# Side-chain requirements of a minibinder against an Xcc1710-like domain

A phenylalanine in one of the target's helices was the most distinctive residue of the site, its ring lying against aromatic side chains of the binder, with arginines close by. The target was an Xcc1710-like domain-containing protein from Wenzhouxiangellaceae, and the binder was a 71-residue minibinder that met it with two helices. All structures were computed, and every verdict on binding came from prediction rather than measurement.

Target sequence: MELTEHTAGNHYQIRGIEPHRVFVTDQWYSSSLVVGAHYLEPDWPVASLAELGEEHIAPLIELGPELVVFGAGQKQQFLPHAVQRTFFRRGIGVECMTLDAAARTFNVLMSEDRRALAALIIASGDNPAD

Starting binder sequence: SKKLQRRFIKDLKNHIKNYKIQDKKYKKAYKKAKDDGDDEAAQELKDFLKFLKRVFLDKARELNKGIIKQQ

Predicted structure:
């Protein structure tokens, strides 16, 4: 039986940030994603904060986090009031930061064993017109 | 490292600035709801302002922990 505890070191960590991709633990992701301590959804279908709707937010709430950190872009943006109200009514903390600041914040939250999600929006031309 | 500490300090400064922007915005919305006699909207905005402050203080604490960890 291994006596070494690995739980604190076994959570996802965001180790690299570029404008169009994020390095989580051991690989790069080029699409919007949701990351928690033991959760990774690499294909979160959101390309901008403006398109956030209940279909995008409901899965986050179902994971039961105490807080969600949205990360988007390289300049500060603000969550629509309707999105903030959805989290407010459920007692879930919510913030929006630039992509790199959200990554740094997520890593601190993981080191504190917080039940937090990073919802990272990677804006690209990955949604071609059909 | 000192570079990462400086980034957390900048994150905290930006967090304070962004809170002040949102606080001002929703205080204006609160005042308008009161002036319009919309008591239900005014009460919700009052509670929402308390929520914004709580979330702000919680994240400010976490960013400060990020700063301390780099010392």
């Amino acid at each position: 039986m291994e006596l070494t505890e690995h739980t604190a070191g076994n959570h996802y960590q965001i180790r690299g940030i570029e404008p169009h991709r994020v390095f989580v633990t051991d690989q790069w992701y080029s699409s919007s994603l949701v990351v928690g301590a033991h959760y990774l959804e690499p294909d979160w279908p959101v390309a901008s904060l403006a398109e956030l709707g209940e279909e995008h937010i409901a899965p986050l709430i179902e994971l039961g986090p105490e807080l969600v950190v949205f990360g988007a872009g390289q300049k500060q943006q603000f969550l629509p009031h309707a999105v903030q109200r959805t989290f407010f009514r459920r007692g879930i903390g919510v913030e929006c930061m630039t992509l790199d600041a959200a990554a740094r914040t997520f890593n601190v939250l993981m080191s504190e064993d917080r039940r937090a999600l990073a919802a990272l929006i990677i804006a690209s031309g990955d949604n071609p017109a059909d | 490292s000192k570079k990462l500490q400086r980034r957390f300090i900048k994150d905290l400064k930006n967090h304070i600035k962004n809170y002040k922007i949102q606080d001002k915005k929703y205080k204006k919305a609160y005042k308008k709801a009161k002036d319009d006699g919309d008591d239900e909207a005014a009460q919700e905005l009052k509670d929402f302002l308390k929520f914004l402050k709580r979330v702000f203080l919680d994240k400010a604490r976490e960013l400060n922990k990020g700063i301390i960890k780099q010392q």

That phenylalanine, F88, was contacted by binder residues D47, F48 and F51. The binder's first helix ran from target R104 to F78 and H81, and its second ran back past target F88 and E95 to E112. Each trial mutated the running best, initially the starting design, and was compared with it.

(1) The variant with F to Y at position 48 was predicted to perform far worse than the running best. Like the phenylalanine, the tyrosine lay against target H81, Q84 and F88, and it added a hydrogen bond to Q84. Binder F51, however, lost contact with target V94, so accommodating the hydroxyl may have disturbed the neighbouring packing.

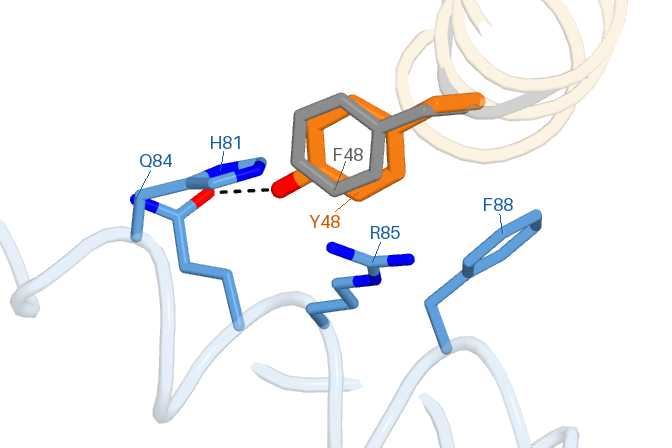
F to Y at position 48, with the old side chain in gray, the new in orange, and target H81, Q84, R85 and F88 in blue. Here and below, any dashes link polar atoms that lie close in one sampled model; the text counts only contacts that most of the models share.

(2) Y to S at position 26 was a probable large impairment. The tyrosine had rested on target H81, which serine was presumably too short to reach. The variant could not be placed reliably on the target, so its contacts remained unknown.

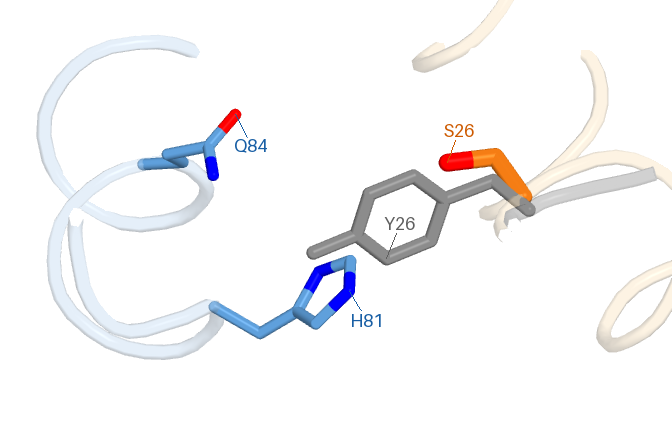
Y to S at position 26, beside target H81 and Q84.

(3) D to N at position 11 was tried with F to L at position 48, and modelled binding dropped sharply. Binder D11 had touched target A101 and formed a salt bridge with R104, while F48 had sat among target H81, Q84 and F88. No dependable complex emerged, and the loss of either the charge or the ring could have been responsible.

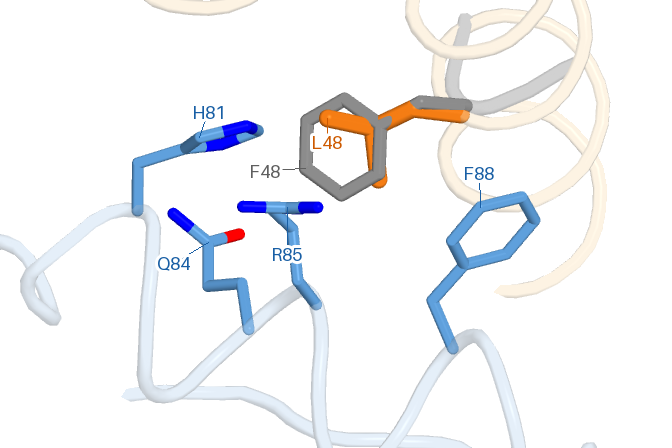
F to L at position 48, overlaid on the earlier pose, with target H81, Q84, R85 and F88.

(4) Within the binder, D to W at position 11 and F to T at position 48 greatly decreased predicted affinity. The binding geometry was uncertain. Tryptophan could not replace the salt bridge to target R104, and threonine offered target F88 little surface, but these likely costs could not be separated.

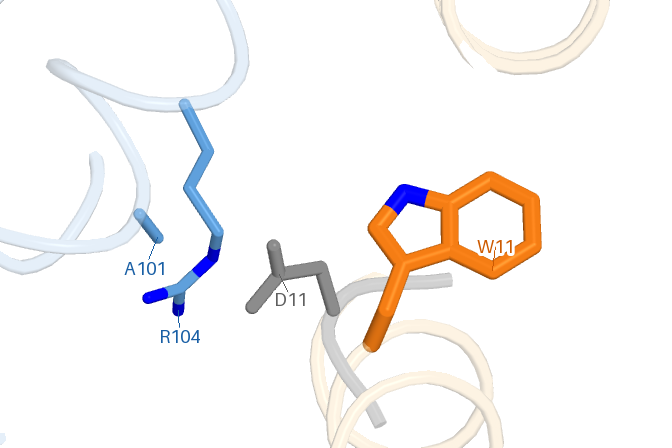
D to W at position 11, overlaid on the earlier pose, with target A101 and R104.

(5) With E to W at position 44, expected affinity was far lower than that of the running best. The glutamate had formed salt bridges with target R85 and R89. The variant had no trustworthy placement, plausibly because a bulky neutral ring left those arginines without a counter-charge.

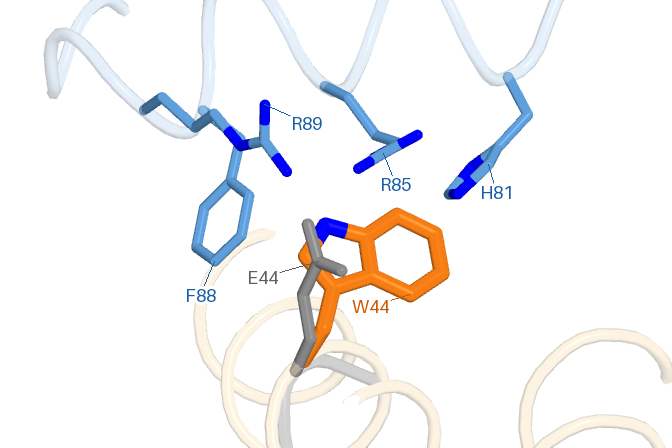
E to W at position 44, overlaid on the earlier pose, with target H81, R85, F88 and R89.

(6) Against the target, the variant with E to R at position 44 performed far worse in prediction than the running best. A positive side chain replaced the partner of target R85 and R89, and no clear binding mode was found. Repulsion was a reasonable inference, although the tryptophan result suggested that losing the acid might suffice.

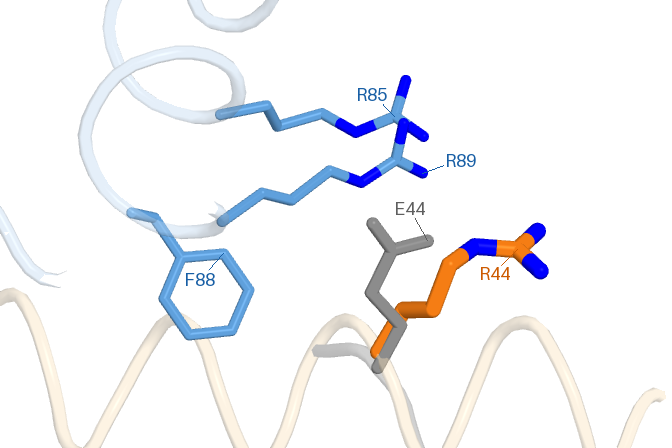
E to R at position 44, overlaid on the earlier pose, with target R85, F88 and R89.

(7) Y to I at position 26, with D to H at position 47, was a predicted severe impairment. The old residues had leaned on target H81 and F88 respectively, and their replacements only grazed them. Binder F48 also lost target H81, F51 exchanged target V94 for G91, and V55 gained target G93. The pair seemed to loosen the fit along the target helix.

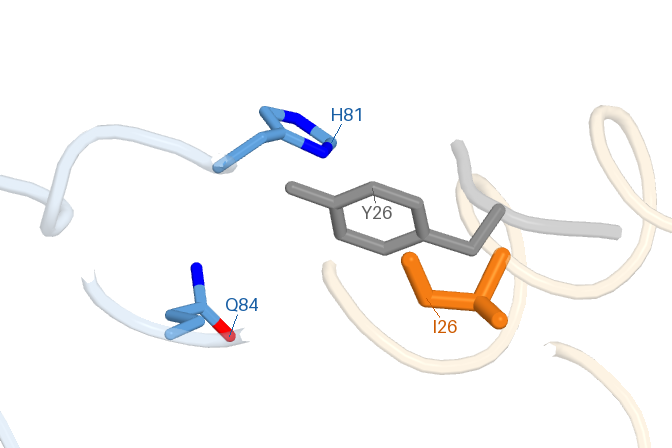
Y to I at position 26, near target H81 and Q84.

(8) When H to Y at position 15 was tried with F to L at position 51, computed binding fell steeply. Binder H15 had scarcely reached target E95, whereas F51 had covered target F88, I92, G93 and V94. Losing that broad contact was the more obvious suspect, but without a reliable structure a clash from the new tyrosine could not be excluded.

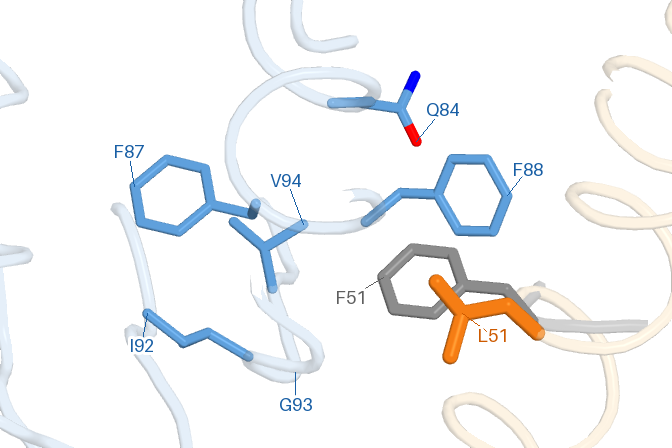
F to L at position 51, overlaid on the earlier pose, with target F88, I92, G93 and V94.

(9) F to K at position 56 and D to M at position 58 together lowered modelled affinity greatly. Methionine removed the charge that had paired with target R114. Binder F56 had only brushed target E95, although it might have supported the binder's own fold. The complex was too uncertain to distinguish these explanations.

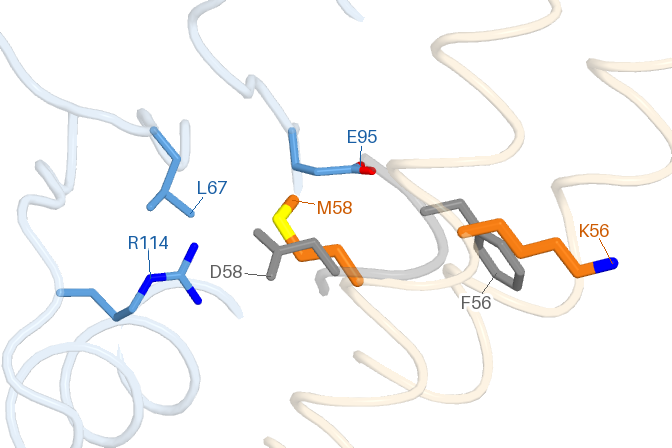
D to M at position 58 and F to K at position 56, overlaid on the earlier pose, with target L67, E95 and R114.

(10) After Q to V at position 22, predicted affinity was much lower than that of the running best. The glutamine had lain against target F78 and hydrogen-bonded to Q84. The variant found no convincing position, perhaps because valine lacked both the reach and the amide for that role.

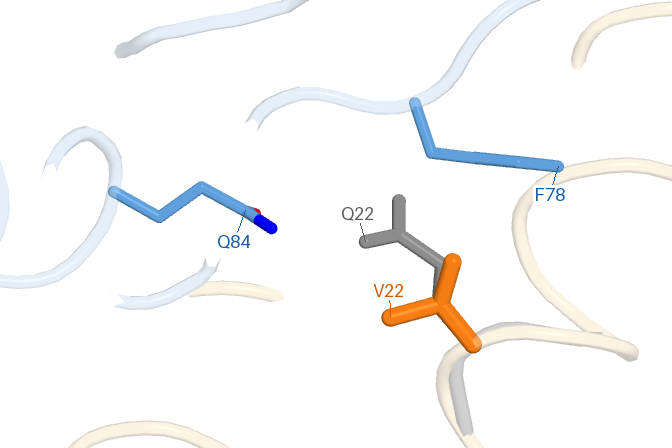
Q to V at position 22, overlaid on the earlier pose, with target F78 and Q84.

(11) The variant with R to M at position 7 and F to L at position 56 was computed to perform far worse than the running best. Binder R7 had lain against the like-charged target R104, and F56 had hardly met target E95. Those contacts did not explain the loss, and the new ones could not be assigned.

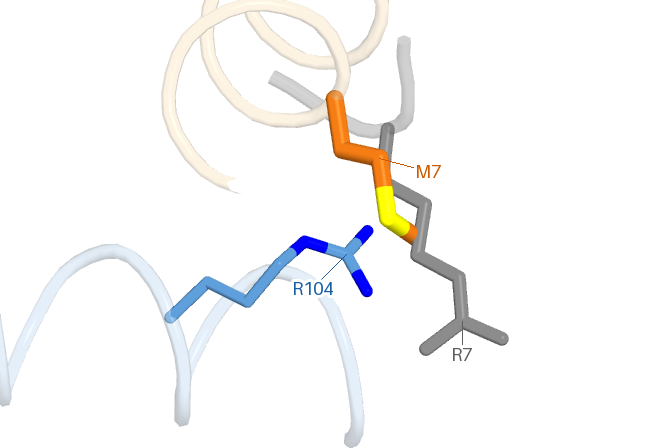
R to M at position 7, beside target R104.

(12) L to S at position 4, with F to V at position 51, was a probable major setback. Binder L4 had contacted target R104, and F51 had spanned target F88 and the stretch from I92 to V94. No secure arrangement was obtained. Both mutations removed nonpolar surface, and either might have mattered.

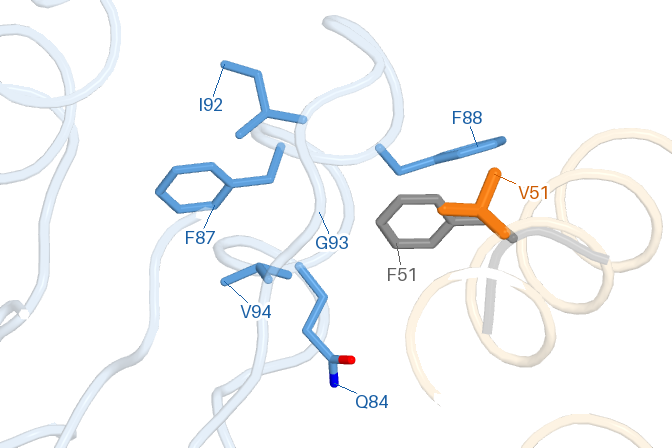
F to V at position 51, overlaid on the earlier pose, with target F88, I92, G93 and V94.

(13) F to Q at position 48 was tried with E to N at position 62, and predicted binding dropped markedly. The first removed the ring beside target H81, Q84 and F88. The second removed an acid that had touched target L109 and paired with R114, albeit near the like-charged E112. The variant's placement was unresolved, as was each mutation's share of the loss.

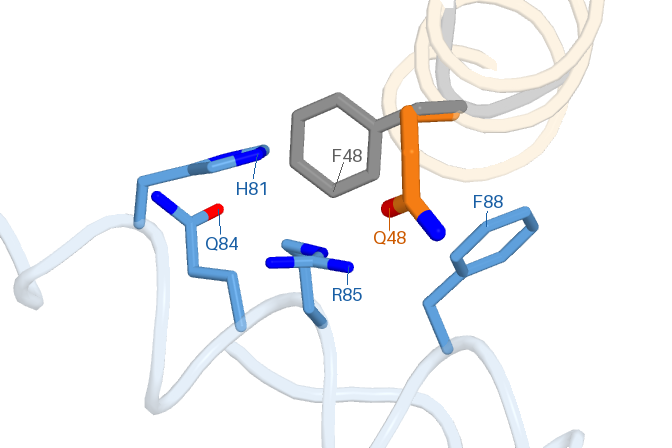
F to Q at position 48, overlaid on the earlier pose, with target H81, Q84, R85 and F88.

(14) D to W at position 58 and K to G at position 65 greatly decreased expected affinity. Tryptophan spread over target E66, L67, L109 and R114 but gave up the salt bridge to R114, while glycine abandoned the one to target E112. Packing also shifted around binder E44, F51 and V55. The added surface apparently did not offset the lost charge pairs or glycine's tendency to weaken helices.

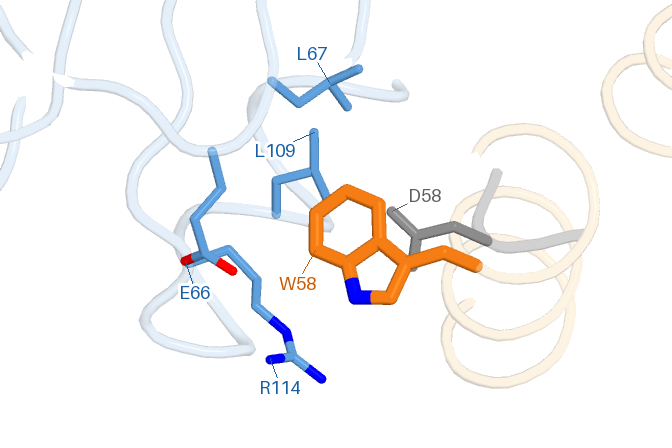
D to W at position 58, among target E66, L67, L109 and R114.

(15) With F to Y at position 51, predicted affinity was higher than that of the running best. The ring still met target F88, I92 and G93, and although it no longer packed against V94, the tyrosine hydrogen-bonded to the backbone of I92 and V94. The hydroxyl probably helped by finding main-chain partners while the ring stayed seated. This variant became the running best.

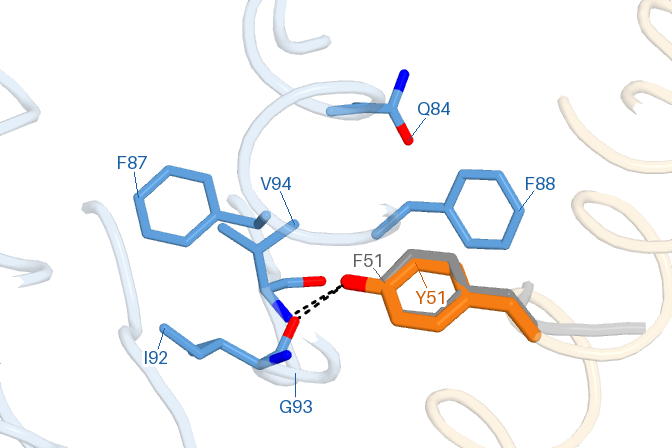
F to Y at position 51, with target F88, I92, G93 and V94.

(16) The variant adding R to L at position 7 and K to V at position 59 was predicted to outperform the running best. Leucine kept the contact with target R104 without the like charge, though it lost target M1. Valine kept target E95 and exchanged T105 for L67. Binder H15, V55 and E62 also gained packing against target E95, G93 and E112 respectively. Relief of repulsion and a closer fit were both plausible, but neither mutation was isolated, and removing the same arginine had not ensured a gain in trial 11. Both were carried forward with Y51.

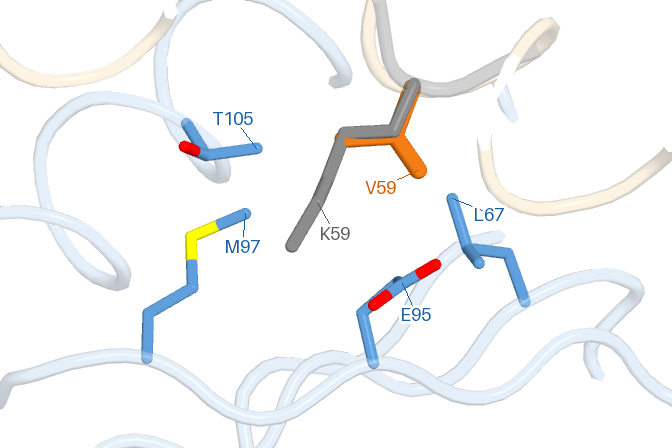
K to V at position 59, with target L67, E95, M97 and T105.

(17) D to W at position 58 was tried with V to W at position 59, and modelled binding fell sharply. Binder W58 touched target L67, L109 and R114 without the former salt bridge, and W59 extended beyond target L67 and E95 to V69, T105 and L109. Binder H15 gained a hydrogen bond to target E95, but binder V55, E62 and L63 lost packing against target E95, E112 and T105 respectively. The lost charge pair or crowding by the rings may have outweighed the new contacts.

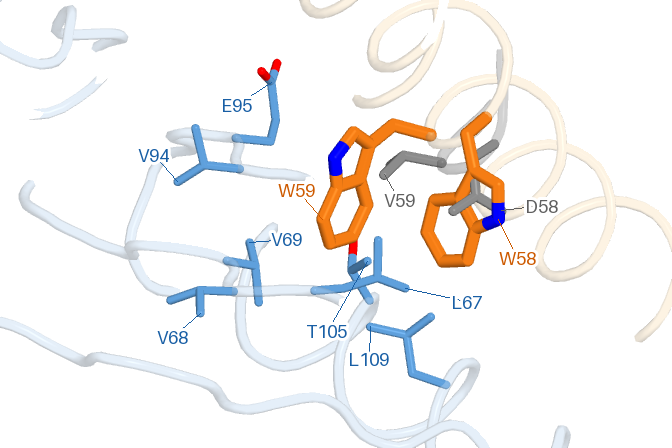
V to W at position 59 and D to W at position 58, with target L67, V69, E95, T105 and L109.

(18) E to D at position 44 and G to E at position 66 left computed affinity essentially unaltered. The shorter acid kept its salt bridge to target R85 but lost R89, while the new glutamate rested on target V108, which glycine had only skimmed. Binder F56 gained a backbone hydrogen bond to target E95, and binder L4, V59 and L63 lost some packing. Gains and losses may have cancelled, and the running best was retained.

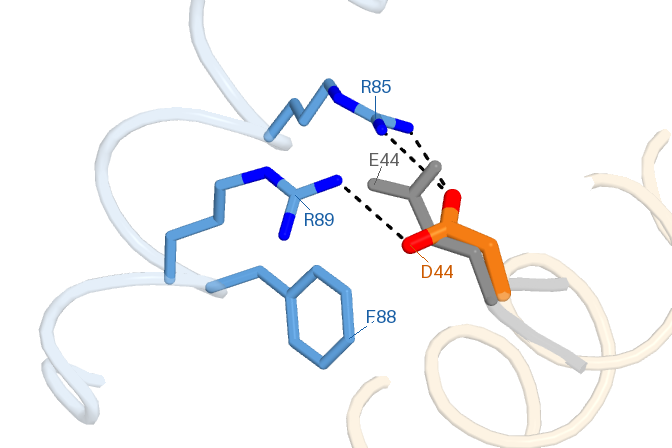
E to D at position 44, with target R85, F88 and R89.

(19) With Y to Q at position 26 and K to T at position 69, expected affinity was about the same as that of the running best. Glutamine hardly reached target H81, with which tyrosine had packed and hydrogen-bonded. Threonine lost the hydrogen bond to target S111 and the salt bridge to E112, and binder L63 left target T105. The contacts did not explain this tolerance, although the mutations already adopted might have made Y26 less necessary than in trial 2. Neither change was kept.

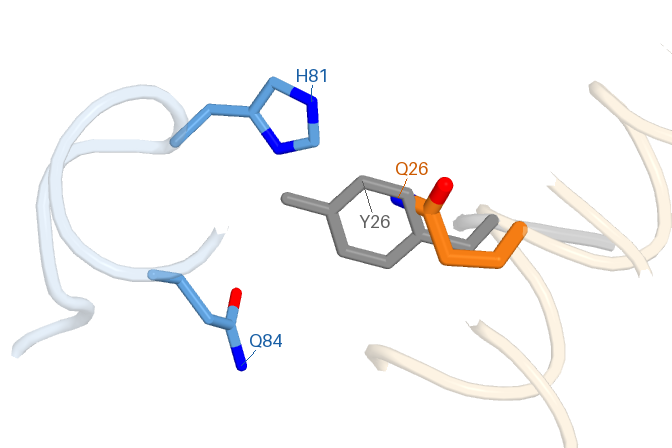
Y to Q at position 26, near target H81 and Q84.

The best design overall was that of trial 16, which carried L7, Y51 and V59. Its interface was modelled with confidence, and it was predicted to bind far better than the starting design.

Final binder sequence: SKKLQRLFIKDLKNHIKNYKIQDKKYKKAYKKAKDDGDDEAAQELKDFLKYLKRVFLDVARELNKGIIKQQ

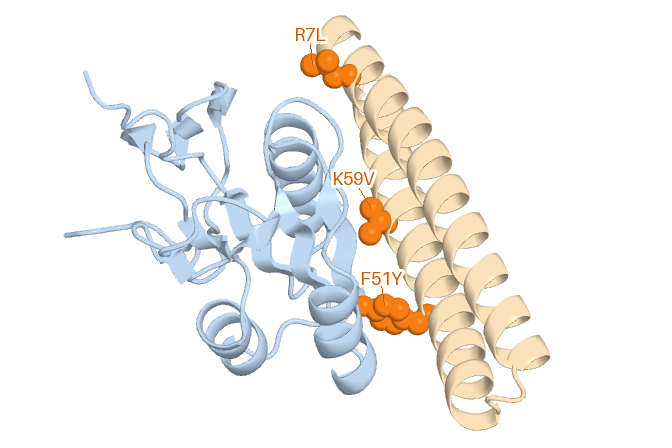
The final complex, with the target in pale blue, the binder in pale orange, and side chains that differ from the start as orange spheres.

The predictions favored aromatic side chains around target F88: phenylalanine at binder position 48, and tyrosine at 51, where a hydroxyl could reach the target backbone. They favored glutamine at 22 against target F78 and Q84, and an acid at 44 facing target R85 and R89. Acids at 11, 58 and 62 opposite target R104 and R114, phenylalanine at 56, and the combination of leucine at 7 with valine at 59 were also preferred, though only on the evidence of paired mutations. Tyrosine was the safest choice at 26, with glutamine tolerated in a later variant. The changes to avoid, by the same predictions, were removing the rings at 48 and 51, adding a hydroxyl at 48, removing or reversing the charge at 44, and trading salt bridges for bulky tryptophans, even where these touched more of the target.